Design review of an antibody Fv against an Acetobacteraceae thioesterase domain-containing protein

Target sequence: MALGTAEFDPVTAGWSEREAGGFTDLVGPLWARRDSEGWAYGLLAGPQHANVHGIVHGGMLMTLIDNALGLTVWEATGRQPAVTMQLNTQFIAAARPGDFIEARGEVLRVARSVVFVRGVLSVRGETVLAADGVWKVIRSSNQK

Starting Fv, with heavy (H:) and light (L:) chains each numbered sequentially: VH: QVQLVQSGAEVKKPGASVKVSCKASGYTFTTYDISWVRQAPGQGLEWMGVIIIGEPNKYAQKLQGRVTMTTDTSTSTAYMELRSLRSDDTAVYYCARDFLGSLDVWGQGTTVTVSS VL: DIQMTQSPSSLSASVGDRVTITCRASEDGDIEVSWYQQKPGKAPKLLIYANSKLQTGVPSRFSGSGSGTDFTLTISSLQPEDFATYYCQQDQYPETFGQGTKLEIK

Backbone model:
């Protein structure tokens, strides 16, 4: 079955490909763009991201928001390593192959060793996922 | 630009109390904790305590019982009150924003003079 | 409580010199150390956080190192504007500062 759609081109829209390494390269490429509100991240969904019902797998949406929130923490901490401690998500609407899914994160609190964040995934301005999370900052003294 | 602006200088007698304000601007006030640090004339820096948003504050042991730190989130303002003042409480009092245990933005300081 | 012993208490150096200030913690409490510069009549200014990370806007001649109980601030090529008092600070509650190092430029 052929789906005739005009392809969104992230490069033409001002996005740059990110090389994140590891698991995210397997599901990527992932994209980034900076604007007046800070960094945004993105994924151009393809058939490989779909579940058995033909919509983007919830696990893929979780992967995208986890990556975006991790990068939000990375920037907010002066690029200190951090790991996901908790991620809560609400799946609000479907995303489909061909959609460009935009992710944004916001720091809620920088505590002594953890950062609280929230974020959203959107497609053409409509929210498809909301999330909140806690990231554990890896202390410099433990980097041996 | 992130700023912390403190209330003006105070002259107090022994036994009185002082309450210093610290108004934050240029960031979301509840994102970071606020520490208070004082410096007696010619001396080094002394940590007094920290306002931990959403948790009990922590105070330096030598000040426990005499110091109270509070916030008003609607005005983005932190307060430090020191009671039962003594002459050795004469100092410049600073508020500072706590960034991962470091004090990255400081208020201009509030001179408190305690004299009999 | 973790005490920070800073040394030397003062030193004189010439423009262009490499200057090293040390700070020792009384115990290894899984601390991270910050370094501050204070000029007379001014609030302290953060230079280094998390042992070695350079604060935004601070010249790259400043660097920090160390872990455990021994920490160092280095100025690689001293400039006239670096005349100041320097403090270390450890980040476990209750937070504590070193006694300060007064840097005088010859």

All structures and binding effects described here are computed predictions, not measurements.

Step 1 combined H:Y32->R, H:L100->A and L:I31->L, which the model suggested may render the binder far less potent than the reference, the best design so far. In the reference, CDR-H1 residue H:Y32 lay against target V110 (target residues carry no prefix), CDR-H3 residue H:L100 touched T77 and V110, and L:I31 grazed R139. The variant could not be placed reliably. Lost nonpolar cover and added positive charge near an arginine-rich surface were plausible causes, but were not separated.

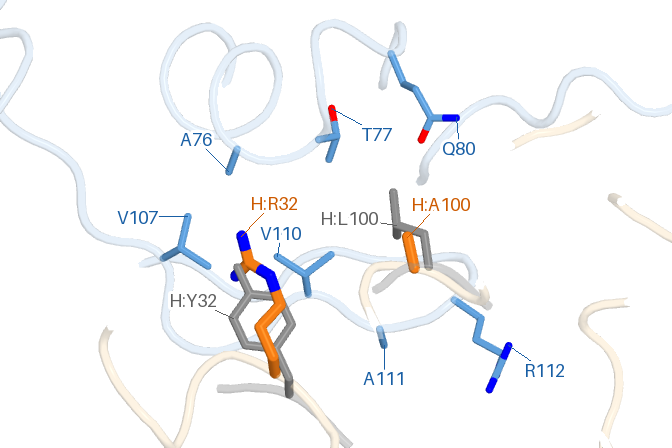
H:L100->A and H:Y32->R near T77, V110 and R112, with old side chains gray, new ones orange and target residues blue. In every panel, a dashed line is a polar contact in that particular model; some don't hold up in repeat predictions, and the text doesn't count them.

In step 2, according to the structural model, H:T31->V left binding essentially unaffected. This CDR-H1 residue kept its backbone hydrogen bond to V110, which needs no particular side chain. It lost contact with R109, while L:E32 gained contact with S140. The starting design remained the reference.

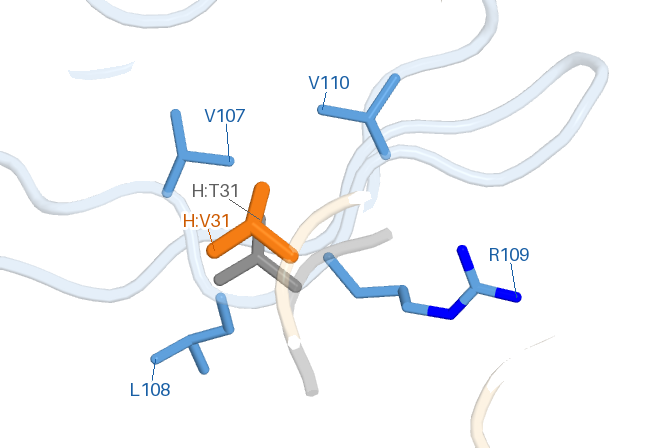
H:T31->V beside the target strand from V107 to V110.

Step 3 tried H:G101->L, and the model said it greatly weakened the interface. The CDR-H3 glycine had only brushed R112, and the leucine variant had no dependable pose. The loop may have needed glycine's small size or backbone freedom.

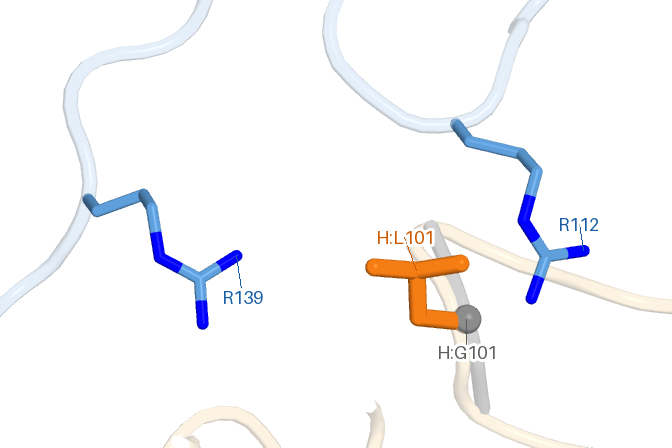
H:G101->L with target R112 and R139.

With L:D30->V installed in step 4, the Fv was predicted to be a far inferior binder. The CDR-L1 aspartate had formed a salt bridge and a backbone hydrogen bond with R139, plus a hydrogen bond to S141. No convincing complex emerged with valine, probably because its side chain offers neither charge nor hydrogen bonding to this polar loop.

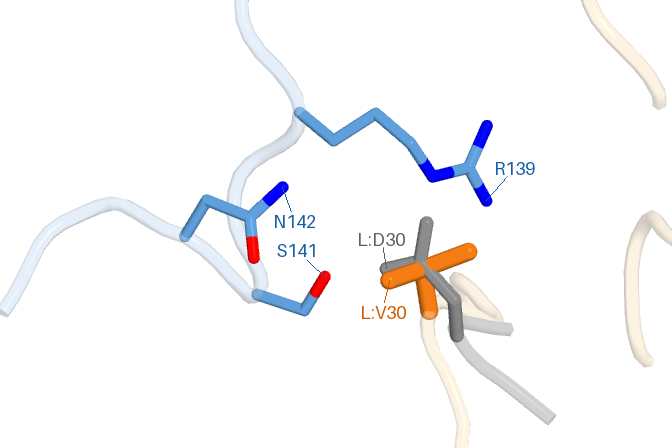
L:D30->V near R139 and S141, with the variant overlaid on the reference pose.

With H:F99->H, L:D91->G and L:Y93->V applied in step 5, predicted binding was sharply reduced. H:F99 had rested on T77. In CDR-L3, L:D91 had paired with R139 and hydrogen-bonded through the backbone to R112, while L:Y93 lay against R112 and hydrogen-bonded to it. The variant's placement was uncertain. Stripping partners from both arginines was a likely cause, though the histidine may have contributed.

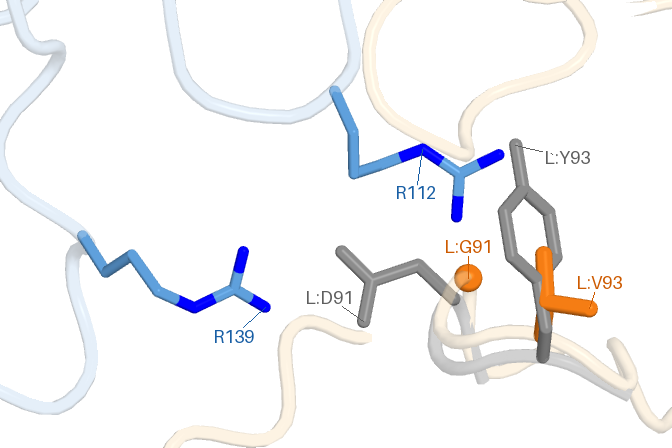
L:Y93->V and L:D91->G near R112 and R139, with the variant overlaid on the reference pose.

Step 6 tested H:G101->Y, which the prediction indicated may make the binder much less potent. The glycine's marginal contact with R112 again gave way to an unresolved pose. Aliphatic and aromatic replacements had fared alike, suggesting little room for bulk here.

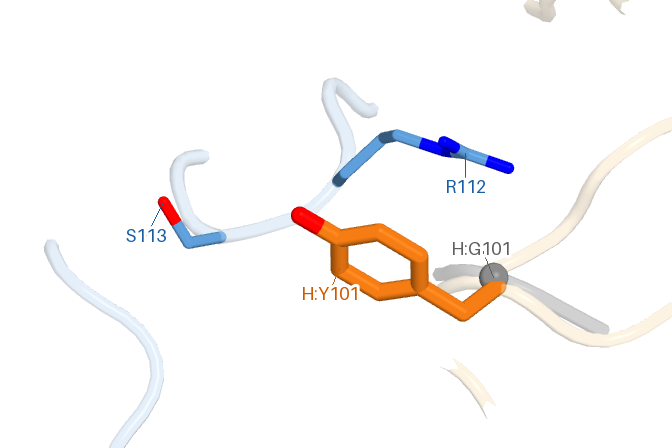
H:G101->Y with target R112 and S113.

Step 7 combined H:L100->T, L:E32->Y and L:Y93->D, which greatly decreased binding according to the structural model. Besides altering the contacts of H:L100 with T77 and V110 and of L:Y93 with R112, it replaced a CDR-L1 glutamate that lay along R139 and hydrogen-bonded to the S140 backbone. No trustworthy pose remained to show which change mattered most.

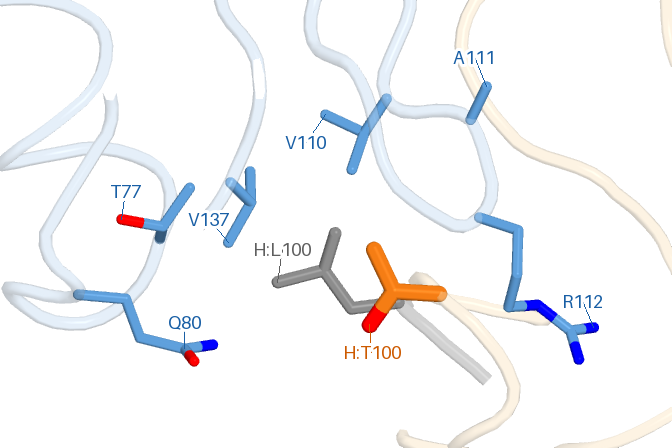
H:L100->T near T77 and V110, with the variant overlaid on the reference pose.

For step 8, the model said H:L100->Y severely weakened the interface. Leucine had fitted against T77 and V110, whereas the tyrosine variant found no settled position. This isolated change suggested that the site suited leucine's particular size and shape better than a large ring with a polar tip.

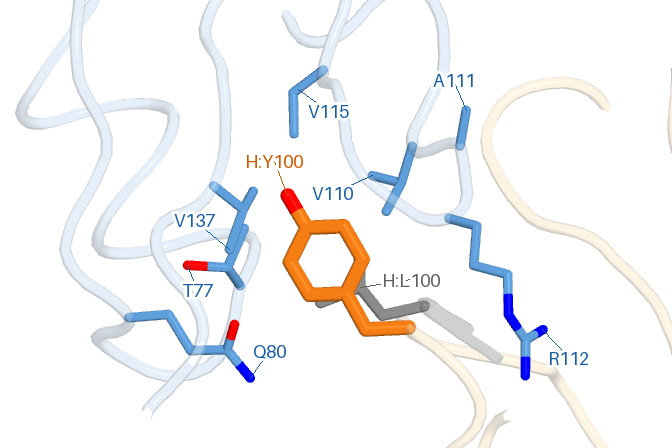
H:L100->Y among T77, V110, R112 and V137.

With L:E95->D installed in step 9, the Fv was predicted to be a superior binder, and it became the reference. Both acids at this CDR-L3 position formed a salt bridge with R112, while H:T31 lost its contact with R109 in the variant. The shorter aspartate may have held the charge pair with less flexibility, but the contacts alone did not explain the gain.

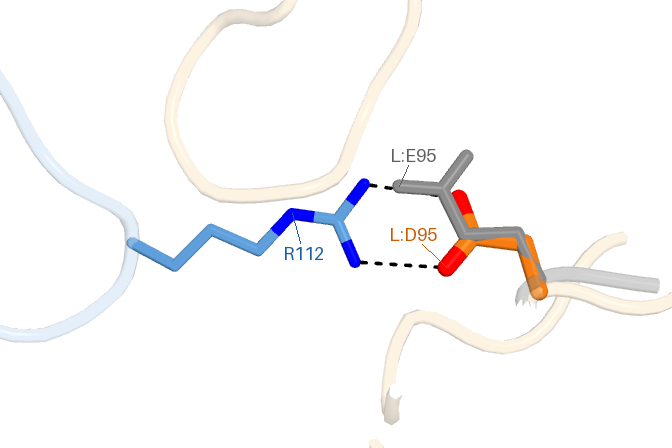
L:E95->D with target R112.

With H:L100->I, L:E32->P and L:D91->E applied in step 10, modelled binding was greatly reduced. These positions had engaged T77, V110, R112, R139 and S140, but the Fv now sat elsewhere. H:I100 met R18 and W39, L:P32 touched A20, and L:E91 formed a salt bridge with R18. Even the two conservative swaps could not be assumed harmless, although proline, which removes a charge and constrains the backbone, was an obvious suspect.

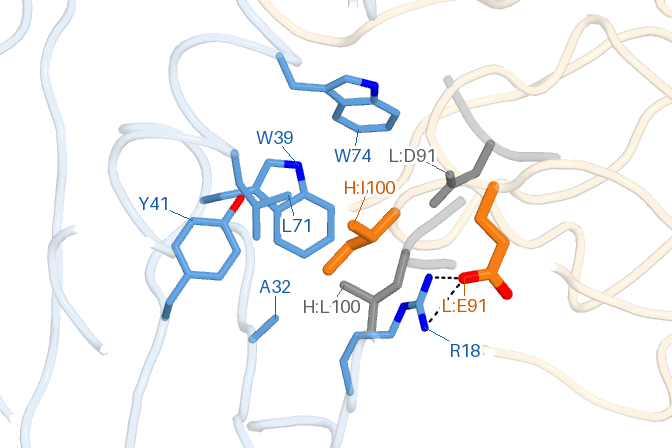
H:L100->I and L:D91->E near R18 and W39, with the reference overlaid on the variant's pose.

Step 11 repeated H:T31->V, now alongside L:D95, and the model suggested it may leave the binder about equally potent. The backbone hydrogen bond to V110 persisted, and this time valine gained contact with R109. That contact had come and gone without tracking the outcome, so it seemed to matter little. The reference stood.

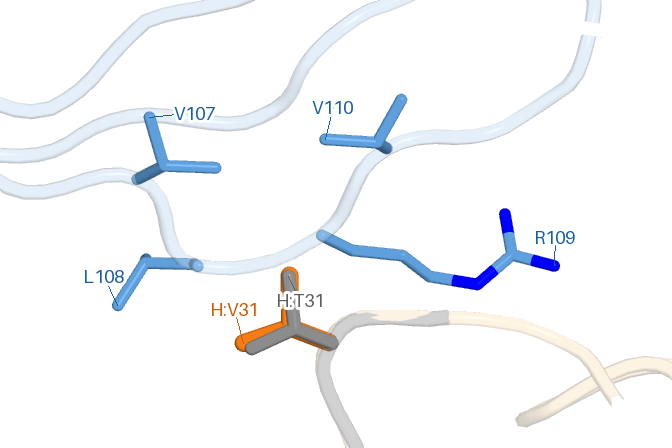
H:T31->V with target L108, R109 and V110.

In step 12, according to the structural model, H:S35->T, H:E55->I and H:D98->G together decreased binding. H:S35 and H:E55 had been only on the fringes of R112 and R109, respectively, whereas H:D98 in CDR-H3 had formed a salt bridge with R112. None of the replacements kept a stable target contact. The lost bridge was the likeliest cause, though it was not tested alone.

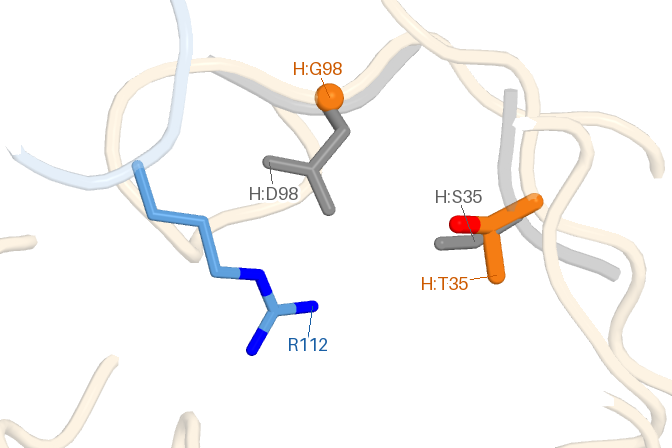
H:D98->G and H:S35->T with target R112.

Step 13 combined H:T31->V, H:F99->W and L:N51->D, which the model said strengthened the interface, and all three were carried forward. Where phenylalanine had touched T77, tryptophan covered T77 and G78 and hydrogen-bonded to the A76 backbone, as its ring NH allows. Framework residue L:Y49 gained a hydrogen bond to the G78 backbone. H:V31 touched R109 and kept its bond to V110, while L:D51 in CDR-L2 stayed as peripheral to S140 as the asparagine had been. Since valine alone had been neutral, tryptophan was the most plausible source of the gain, but its effect was not separated from that of L:D51.

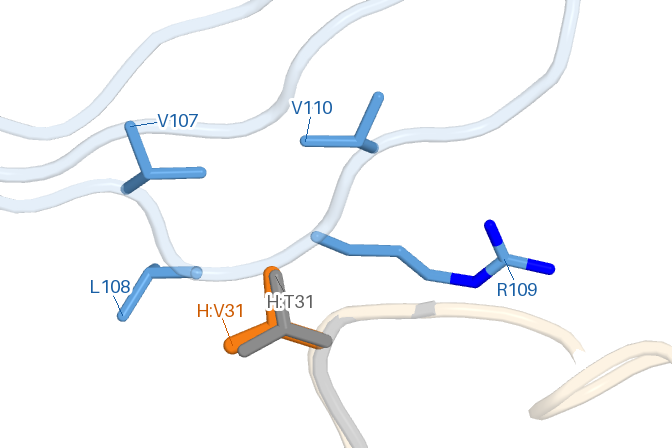
H:T31->V against the strand carrying R109 and V110.

With H:Y32->F, H:L100->F and L:Y93->R installed in step 14, the Fv was predicted to be a far inferior binder. The original residues had contacted V110, T77 and R112, and the variant yielded no credible pose. Phenylalanine may have fitted poorly at H:100, as tyrosine apparently had, and L:R93 may have repelled R112, but neither was isolated.

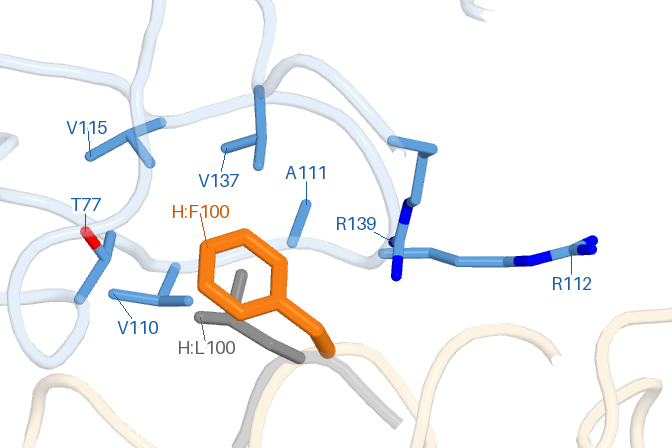
H:L100->F among T77, V110, R112 and V137.

The best design was therefore that of step 13, carrying H:T31->V, H:F99->W, L:N51->D and L:E95->D. Its complex was modelled with confidence, and it was predicted to bind far better than the starting Fv.

Final sequence: VH: QVQLVQSGAEVKKPGASVKVSCKASGYTFTVYDISWVRQAPGQGLEWMGVIIIGEPNKYAQKLQGRVTMTTDTSTSTAYMELRSLRSDDTAVYYCARDWLGSLDVWGQGTTVTVSS VL: DIQMTQSPSSLSASVGDRVTITCRASEDGDIEVSWYQQKPGKAPKLLIYADSKLQTGVPSRFSGSGSGTDFTLTISSLQPEDFATYYCQQDQYPDTFGQGTKLEIK

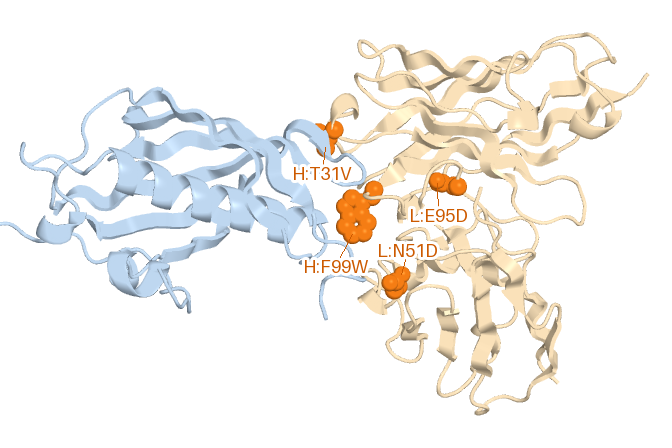
The whole final complex, with the target pale blue, the binder pale orange and side chains that differ from the start as orange spheres.

Overall, the predictions favored acidic partners for the target's arginines: H:D33 for R109, H:D98 and L:D95 for R112, and L:D91 and L:E32 for R139. At L:95, aspartate outperformed glutamate. They also favored keeping L:Y93 against R112 and L:D30 hydrogen-bonded to R139 and S141. The surface around T77 and V110 suited leucine at H:100 and tyrosine at H:32, with tryptophan at H:99 reaching the helix end at A76. H:31 bonded through its backbone and accepted threonine or valine. The predictions argued against bulk at H:101, a nonpolar residue at L:30, and removing the arginines' acidic partners. Every variant that replaced H:L100 also fared much worse, although only tyrosine was tested there alone.